# A minibinder along the edge of a DUF1694 domain

A phenylalanine sat at the heart of this site on a DUF1694 domain-containing protein from Priestia. Its backbone paired with a strand of the minibinder, while its ring lay against the binder's helix. Nobody measured binding here: every structure and outcome is a computed prediction.

Target sequence: MSDQLEEYLERGMYGAKETKRDERRYFLTALRENIELALKKGQVMKKDAAKIKPLLKKVKDGHLFLNGSLSYSYLSPYIQAANQHKVPFTIVQNLEADTDIGLVLTGSEGSLERDIFLD

Starting binder: MDKIYMFTITVPPEGEDFYRVTVKVFDDEDGEAIDELVFIIPPGINLQFIIEFFKEKIKKKLQ

Predicted starting complex, target first:
Amino acid sequence: MSDQLEEYLERGMYGAKETKRDERRYFLTALRENIELALKKGQVMKKDAAKIKPLLKKVKDGHLFLNGSLSYSYLSPYIQAANQHKVPFTIVQNLEADTDIGLVLTGSEGSLERDIFLD
Amino acid sequence: MDKIYMFTITVPPEGEDFYRVTVKVFDDEDGEAIDELVFIIPPGINLQFIIEFFKEKIKKKLQ
Repeated sequence: MSDQLEEYLERGMYGAKETKRDERRYFLTALRENIELALKKGQVMKKDAAKIKPLLKKVKDGHLFLNGSLSYSYLSPYIQAANQHKVPFTIVQNLEADTDIGLVLTGSEGSLERDIFLD
Repeated sequence: MDKIYMFTITVPPEGEDFYRVTVKVFDDEDGEAIDELVFIIPPGINLQFIIEFFKEKIKKKLQ
């Protein structure tokens, strides 16, 4: 019984690693629990950085992750907005087949209970 | 098997004029970085050029 319990706990830890791997691939290496905002690639391609500027201004310990499959012209308005608010940004590559997410903004107010997507 | 490449550009604080680029490689199975390199970019280099340079560099590593 105690051996089975220990093995069960180890399997739970291993399963959590696999779940985090899938989560990181989908959310551009971010964990869902840390995300304050996410946009799909199609939303990013509209170049409407105004959608994320209010959160960039107020986010604590913010970090912007960008889908590297998108060309610079689509990313530029968001990069400029991040720079203006001193939020570091990261370009993530080799995820083209794994996600339709275009950007993710993480911060200290991330929560699994809040909706992170915009309409 | 599949590796995720990412590069982070840190905006310089006011009074500084160089970018720092951190390149990380993640093992697909562990979610932890297996390699990390830091580059200090000289002042006056265009941010668009920096981004396109590292995107192309990483694209070649994936081929």

The binder's first strand ran alongside target Phe89, Ile91 and Gln93. Its helix covered target Tyr72, Ile79 and Phe89, and an acidic loop reached target Arg21 and Arg25. Each mutant was made from, and compared with, the parent sequence, meaning the best design up to that point.

## The rim and the paired strand

Q48E came out level with the parent sequence in the prediction and was not kept. On the binder's helix, glutamine and glutamate both rested against target Tyr72, suggesting that the added charge mattered little there.

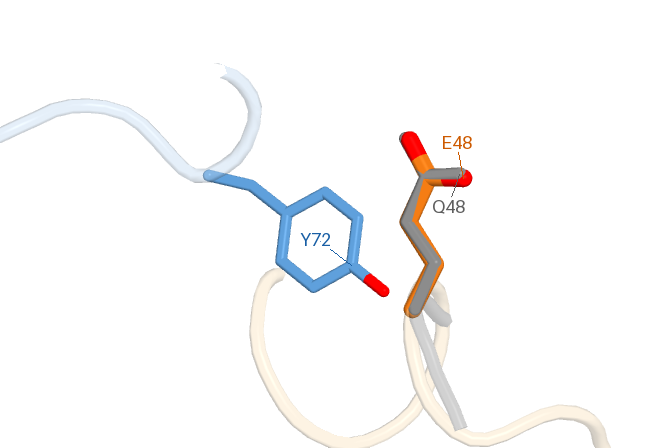
Q48E beside target Tyr72, with the old side chain in gray, the new one in orange and target residues in blue. Dashes in these pictures mark polar contacts in a single prediction; only those that persist from model to model count as bonds in the text.

G31D also finished about even and was left out. Glycine in the binder's third strand only grazed target Arg24, and aspartate did no more, despite its complementary charge.

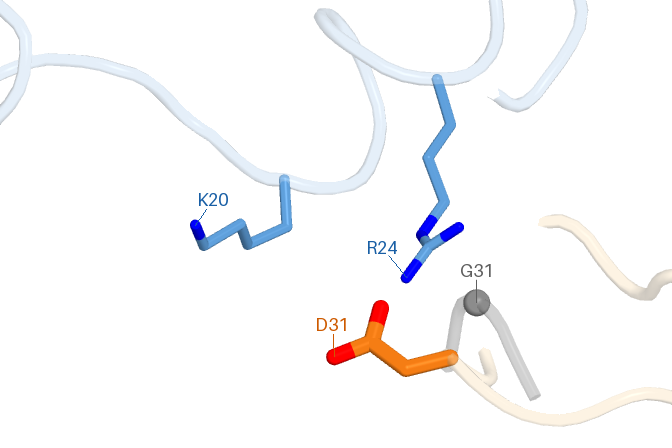
G31D near target Lys20 and Arg24.

I9K came out far behind in the prediction. Binder Ile9, in the first strand, had met target Phe89 through both a backbone hydrogen bond and side-chain packing. The mutant could not be placed reliably, but a charged lysine was probably a poor partner for that nonpolar ring.

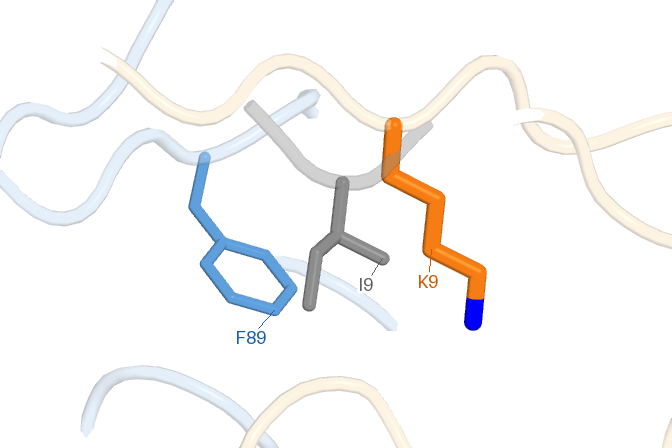
I9K laid onto the earlier pose, beside target Phe89.

With E52Q, the design fell behind. Both side chains merely brushed target Tyr72 from the binder's helix, so the contacts did not explain the loss.

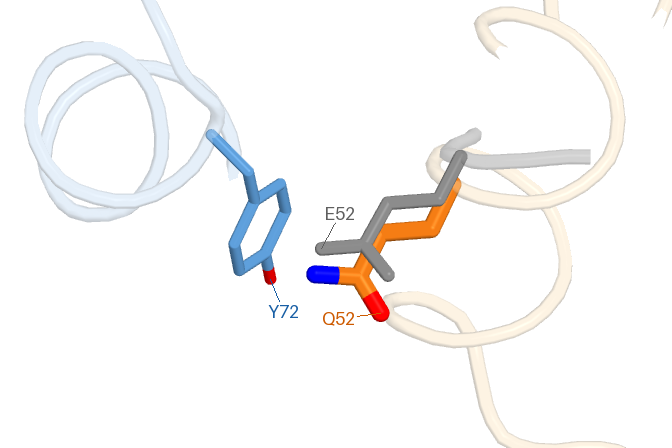
E52Q near target Tyr72.

## The binder's loops

K3H/D28E came out ahead in the prediction and became the parent sequence. Near the binder's N-terminus, His3 made a hydrogen bond involving the backbone with target Asn94, which Lys3 had hardly reached. Binder Glu28 retained the salt bridges to target Arg21 and Arg25, extended its packing to Arg24 and Arg25, and added a backbone hydrogen bond with Arg24. Binder Phe26 also settled against target Arg24 and Thr29. Glutamate's extra methylene may have suited this arginine cluster, though neither mutation was tested alone.

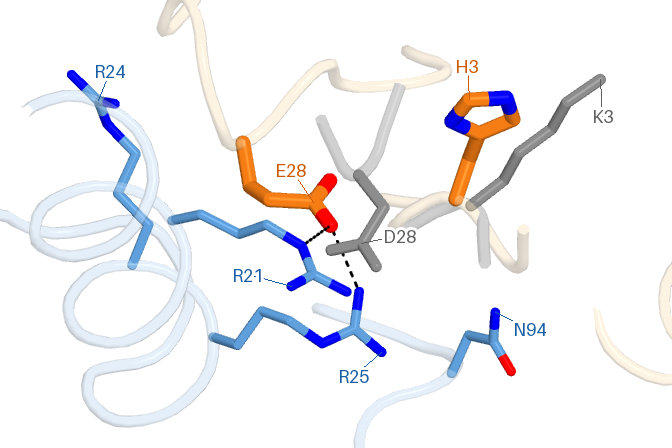
K3H/D28E with target Arg21, Arg24, Arg25 and Asn94, the old binder laid onto the new pose.

Y19W landed far behind the new parent sequence. Binder Tyr19 had no consistent partner on the target, whereas tryptophan leaned on target Asn83. Elsewhere, binder Glu28 and Glu29 lost their backbone hydrogen bonds with target Arg24, and Glu29 left Arg21. The larger ring may have gained its local contact at the acidic loop's expense.

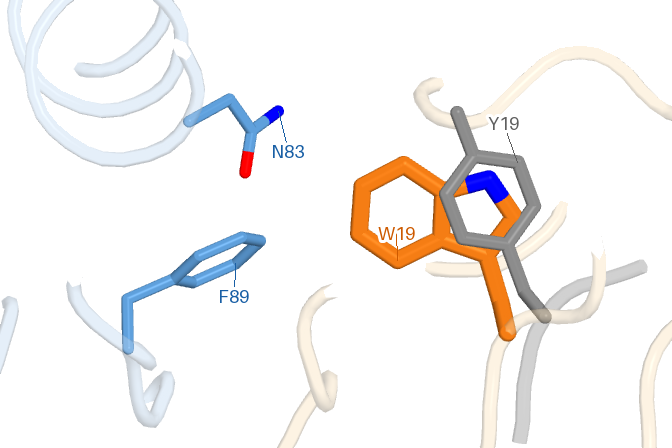
Y19W near target Asn83 and Phe89.

## The helix over the hydrophobic patch

I51V came out far ahead in the prediction and was carried forward. From the binder's helix, valine touched the same target residues as isoleucine: Tyr72, Ile79 and Phe89. The gains lay elsewhere, as binder Tyr5 formed a backbone hydrogen bond with target Asn94, binder Phe7 met target Gln93, and binder Tyr19 hydrogen-bonded to target Asn83. Trimming one carbon perhaps let the binder sit more snugly while still covering the patch.

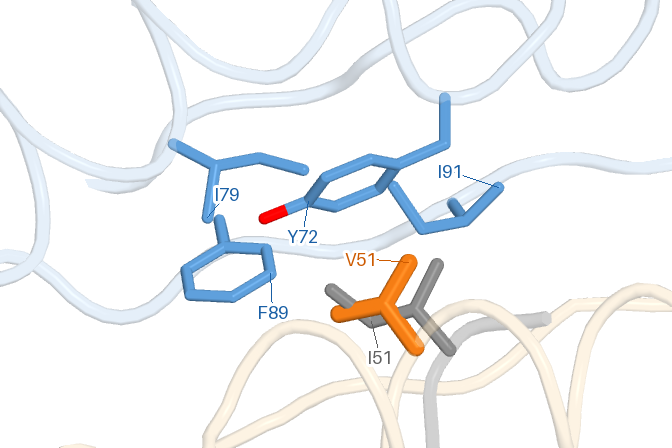
I51V among target Tyr72, Ile79, Phe89 and Ile91.

T22I/L47N dropped far behind. Binder Thr22, in the second strand, had made no lasting contact, but Leu47 in the helix had covered target Ile79, Asn83 and Phe89. A polar asparagine on that largely greasy surface seemed the likelier culprit, although the mutations came together and the mutant had no trustworthy pose.

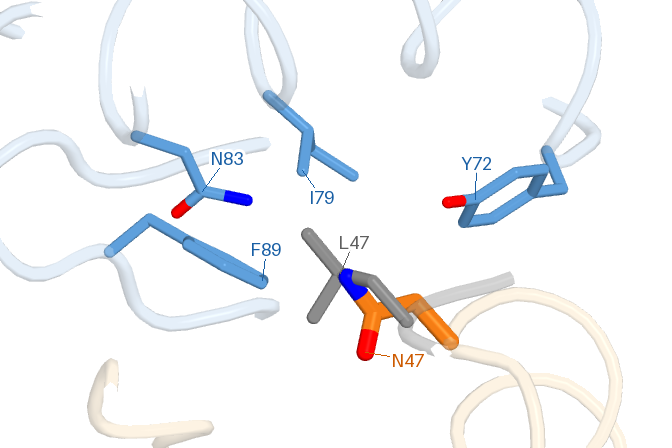
L47N with target Tyr72, Ile79, Asn83 and Phe89.

## The ends of the first strand

P12A/Q48E trailed the parent sequence in the prediction. Binder Pro12, in the loop after the first strand, had made a backbone hydrogen bond with target Lys86, while alanine only skimmed target Pro88. Binder residue 48 stayed on target Tyr72. The strand slid along its partner by two residues, pairing binder Phe7 with target Gln93 and binder Ile9 with target Ile91.

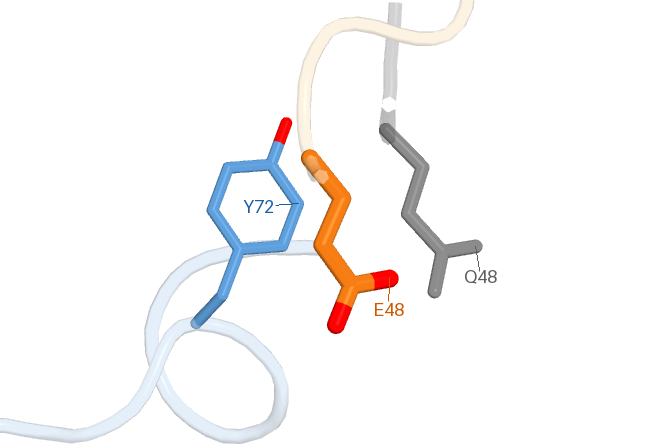
Q48E beside target Tyr72.

Y5S/N46S also came out behind. Binder Tyr5 had paired with the backbone of target Gln93 and rested on Asn94; serine instead paired with target Leu95 and touched Glu96. The strand had slipped again, and the binder's N-terminus lost contacts with target Arg25, Thr29 and Asn94. Binder loop residue 46 had no regular contact in either form, which pointed to the missing tyrosine without proving it responsible.

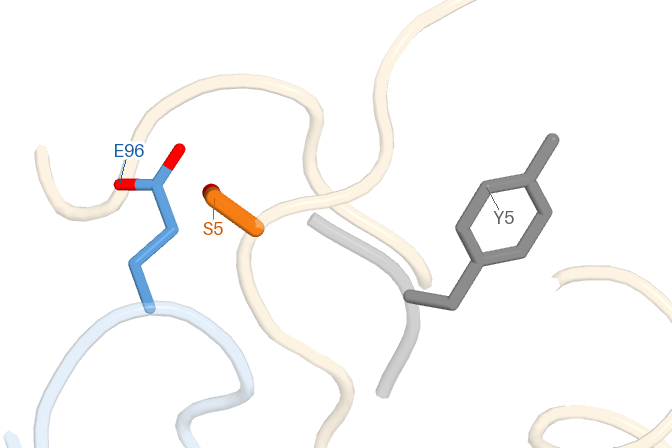
Y5S near target Glu96, with the old binder laid onto the new pose.

P12A alone fell behind in the prediction. The bond to target Lys86 again gave way to a glancing contact with Pro88, binder Phe7 paired with target Gln93, and the same N-terminal contacts disappeared. This mutation was therefore enough to shift the pose. Proline restricts backbone rotation, and that stiffness may have helped hold the strand in register.

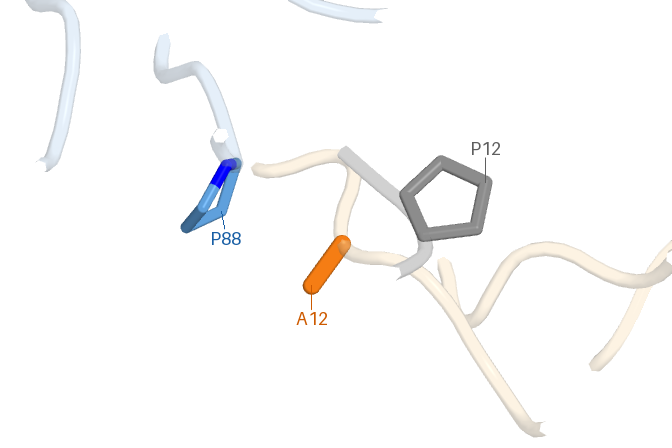
P12A near target Pro88, with the old binder overlaid on the new pose.

## The flanks of the interface

G31D/Q48E finished behind the parent sequence. This time binder Asp31 formed a salt bridge with target Arg24, which glycine had scarcely touched, while residue 48 remained on target Tyr72. However, binder Glu28 lost its backbone hydrogen bond with Arg24, and the contacts that binder Tyr5 and Phe7 had gained with I51V vanished. Mutations that were individually neutral in the starting design proved costly together in this one.

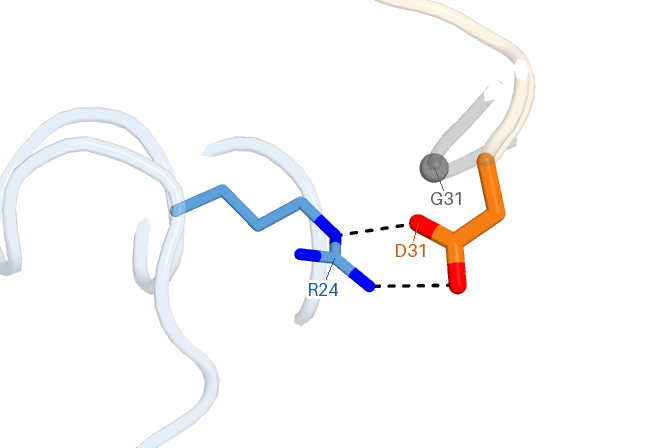
G31D beside target Arg24.

The prediction also put V11I/G31D behind. In the binder's loop, Ile11 kept valine's contacts with target Asn83 and Lys86 and reached Phe89, while binder Asp31 again paired with target Arg24. Yet the contacts that Tyr5, Phe7 and Tyr19 of the binder had gained with I51V were lost, suggesting that local additions disturbed the wider fit.

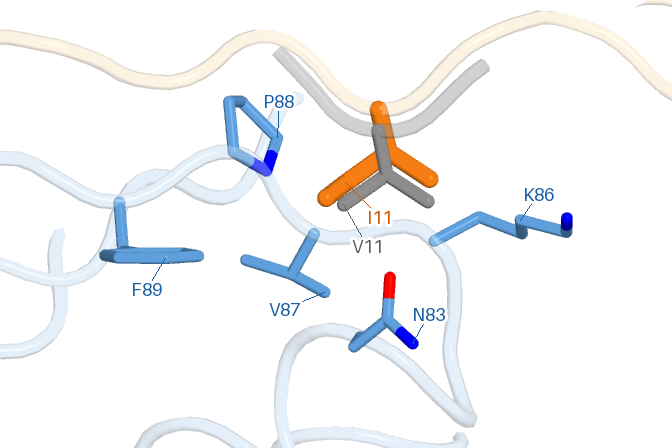
V11I with target Asn83, Lys86, Val87, Pro88 and Phe89.

V11I/Q48E came out far behind. Both positions kept their target partners, Asn83 and Lys86 for binder residue 11 and Tyr72 for residue 48. The same Tyr5, Phe7 and Tyr19 contacts went missing, possibly because isoleucine crowded the loop, though the contacts did not account for the size of the drop.

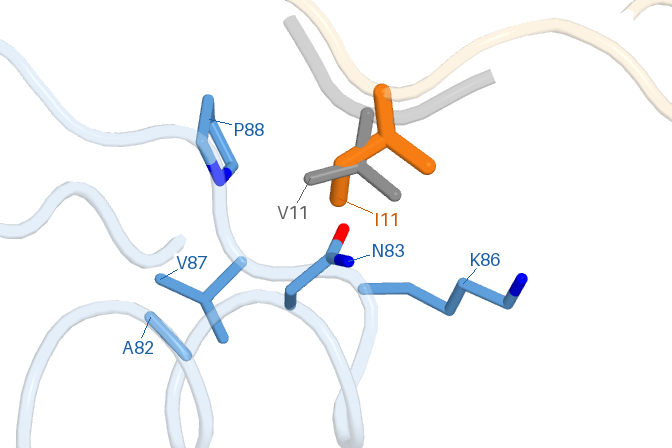
V11I with target Ala82, Asn83, Lys86, Val87 and Pro88.

## Across strand, helix and acidic loop

Y5S/Q48E ended far behind in the prediction. Binder Ser5 once more paired with target Leu95 where tyrosine had paired with Gln93, and residue 48 stayed against target Tyr72. Both mutants containing Y5S slipped this way, supporting the idea that the aromatic side chain helped set the strand's register.

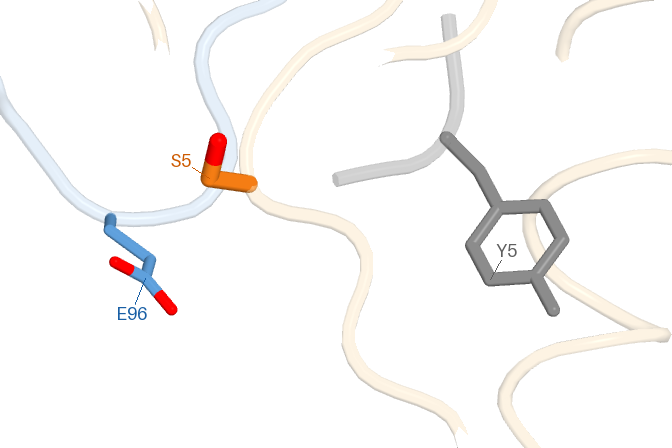
Y5S beside target Glu96, with the old binder superimposed on the new pose.

L47N/Q48E likewise fell far behind. Binder Asn47 gave up leucine's contacts with target Ile79, Asn83 and Phe89 and only brushed Tyr72, where binder residue 48 still rested. The pose moved and N-terminal contacts were lost. Both mutants containing L47N fared badly, consistent with a need for a nonpolar side chain here.

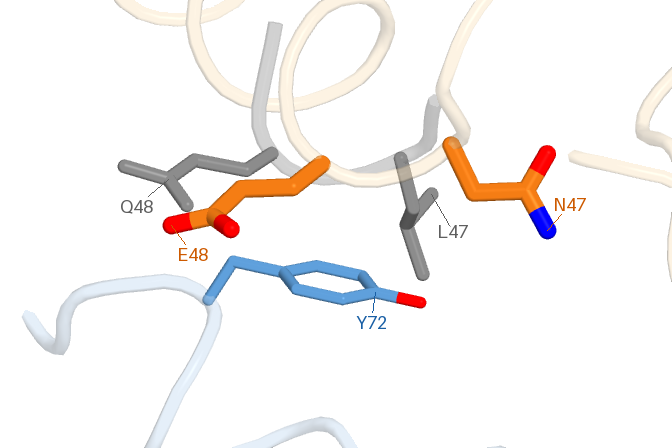
L47N/Q48E near target Tyr72, with the old binder laid onto the new pose.

E28D/E52L came out behind in the prediction. The shorter binder Asp28 kept its salt bridge to target Arg25 but let go of Arg21 and Arg24. Binder Leu52 lay against target Tyr72, as glutamate had. Reduced reach at position 28 was a plausible cause, although losing the charge at position 52 may also have mattered, given the earlier E52Q result.

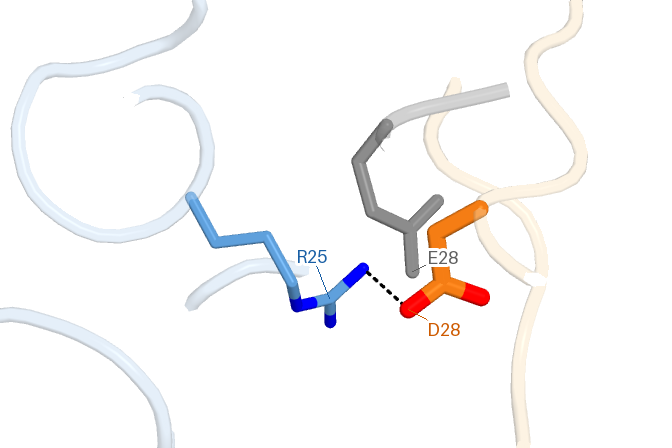
E28D beside target Arg25, with the old binder overlaid on the new pose.

## The whole interface

The best design carried K3H/D28E/I51V and came out far ahead of the starting binder, with a confidently predicted interface.

Final binder: MDHIYMFTITVPPEGEDFYRVTVKVFDEEDGEAIDELVFIIPPGINLQFIVEFFKEKIKKKLQ

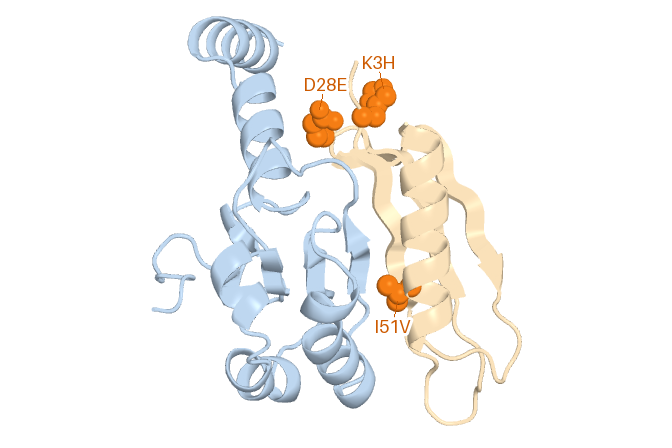
The final complex, with the target in pale blue, the binder in pale orange and side chains that differ from the start as orange spheres.

The predictions favored a binder strand paired in register with target Phe89, Ile91 and Gln93, with a hydrophobic Ile9, a rigid Pro12 just beyond it and probably an aromatic Tyr5. Over target Tyr72, Ile79 and Phe89, they favored nonpolar helix residues of modest size, namely binder Leu47 and Val51. Against target Arg21, Arg24 and Arg25, they appeared to prefer the long acidic side chain of binder Glu28, which arrived together with His3.

They disfavored lysine at binder position 9, tryptophan at 19, and designs that made position 47 polar, enlarged Val11 or removed the acid at 52. An extra salt bridge or packing contact did not put a design ahead when the modelled fit loosened elsewhere.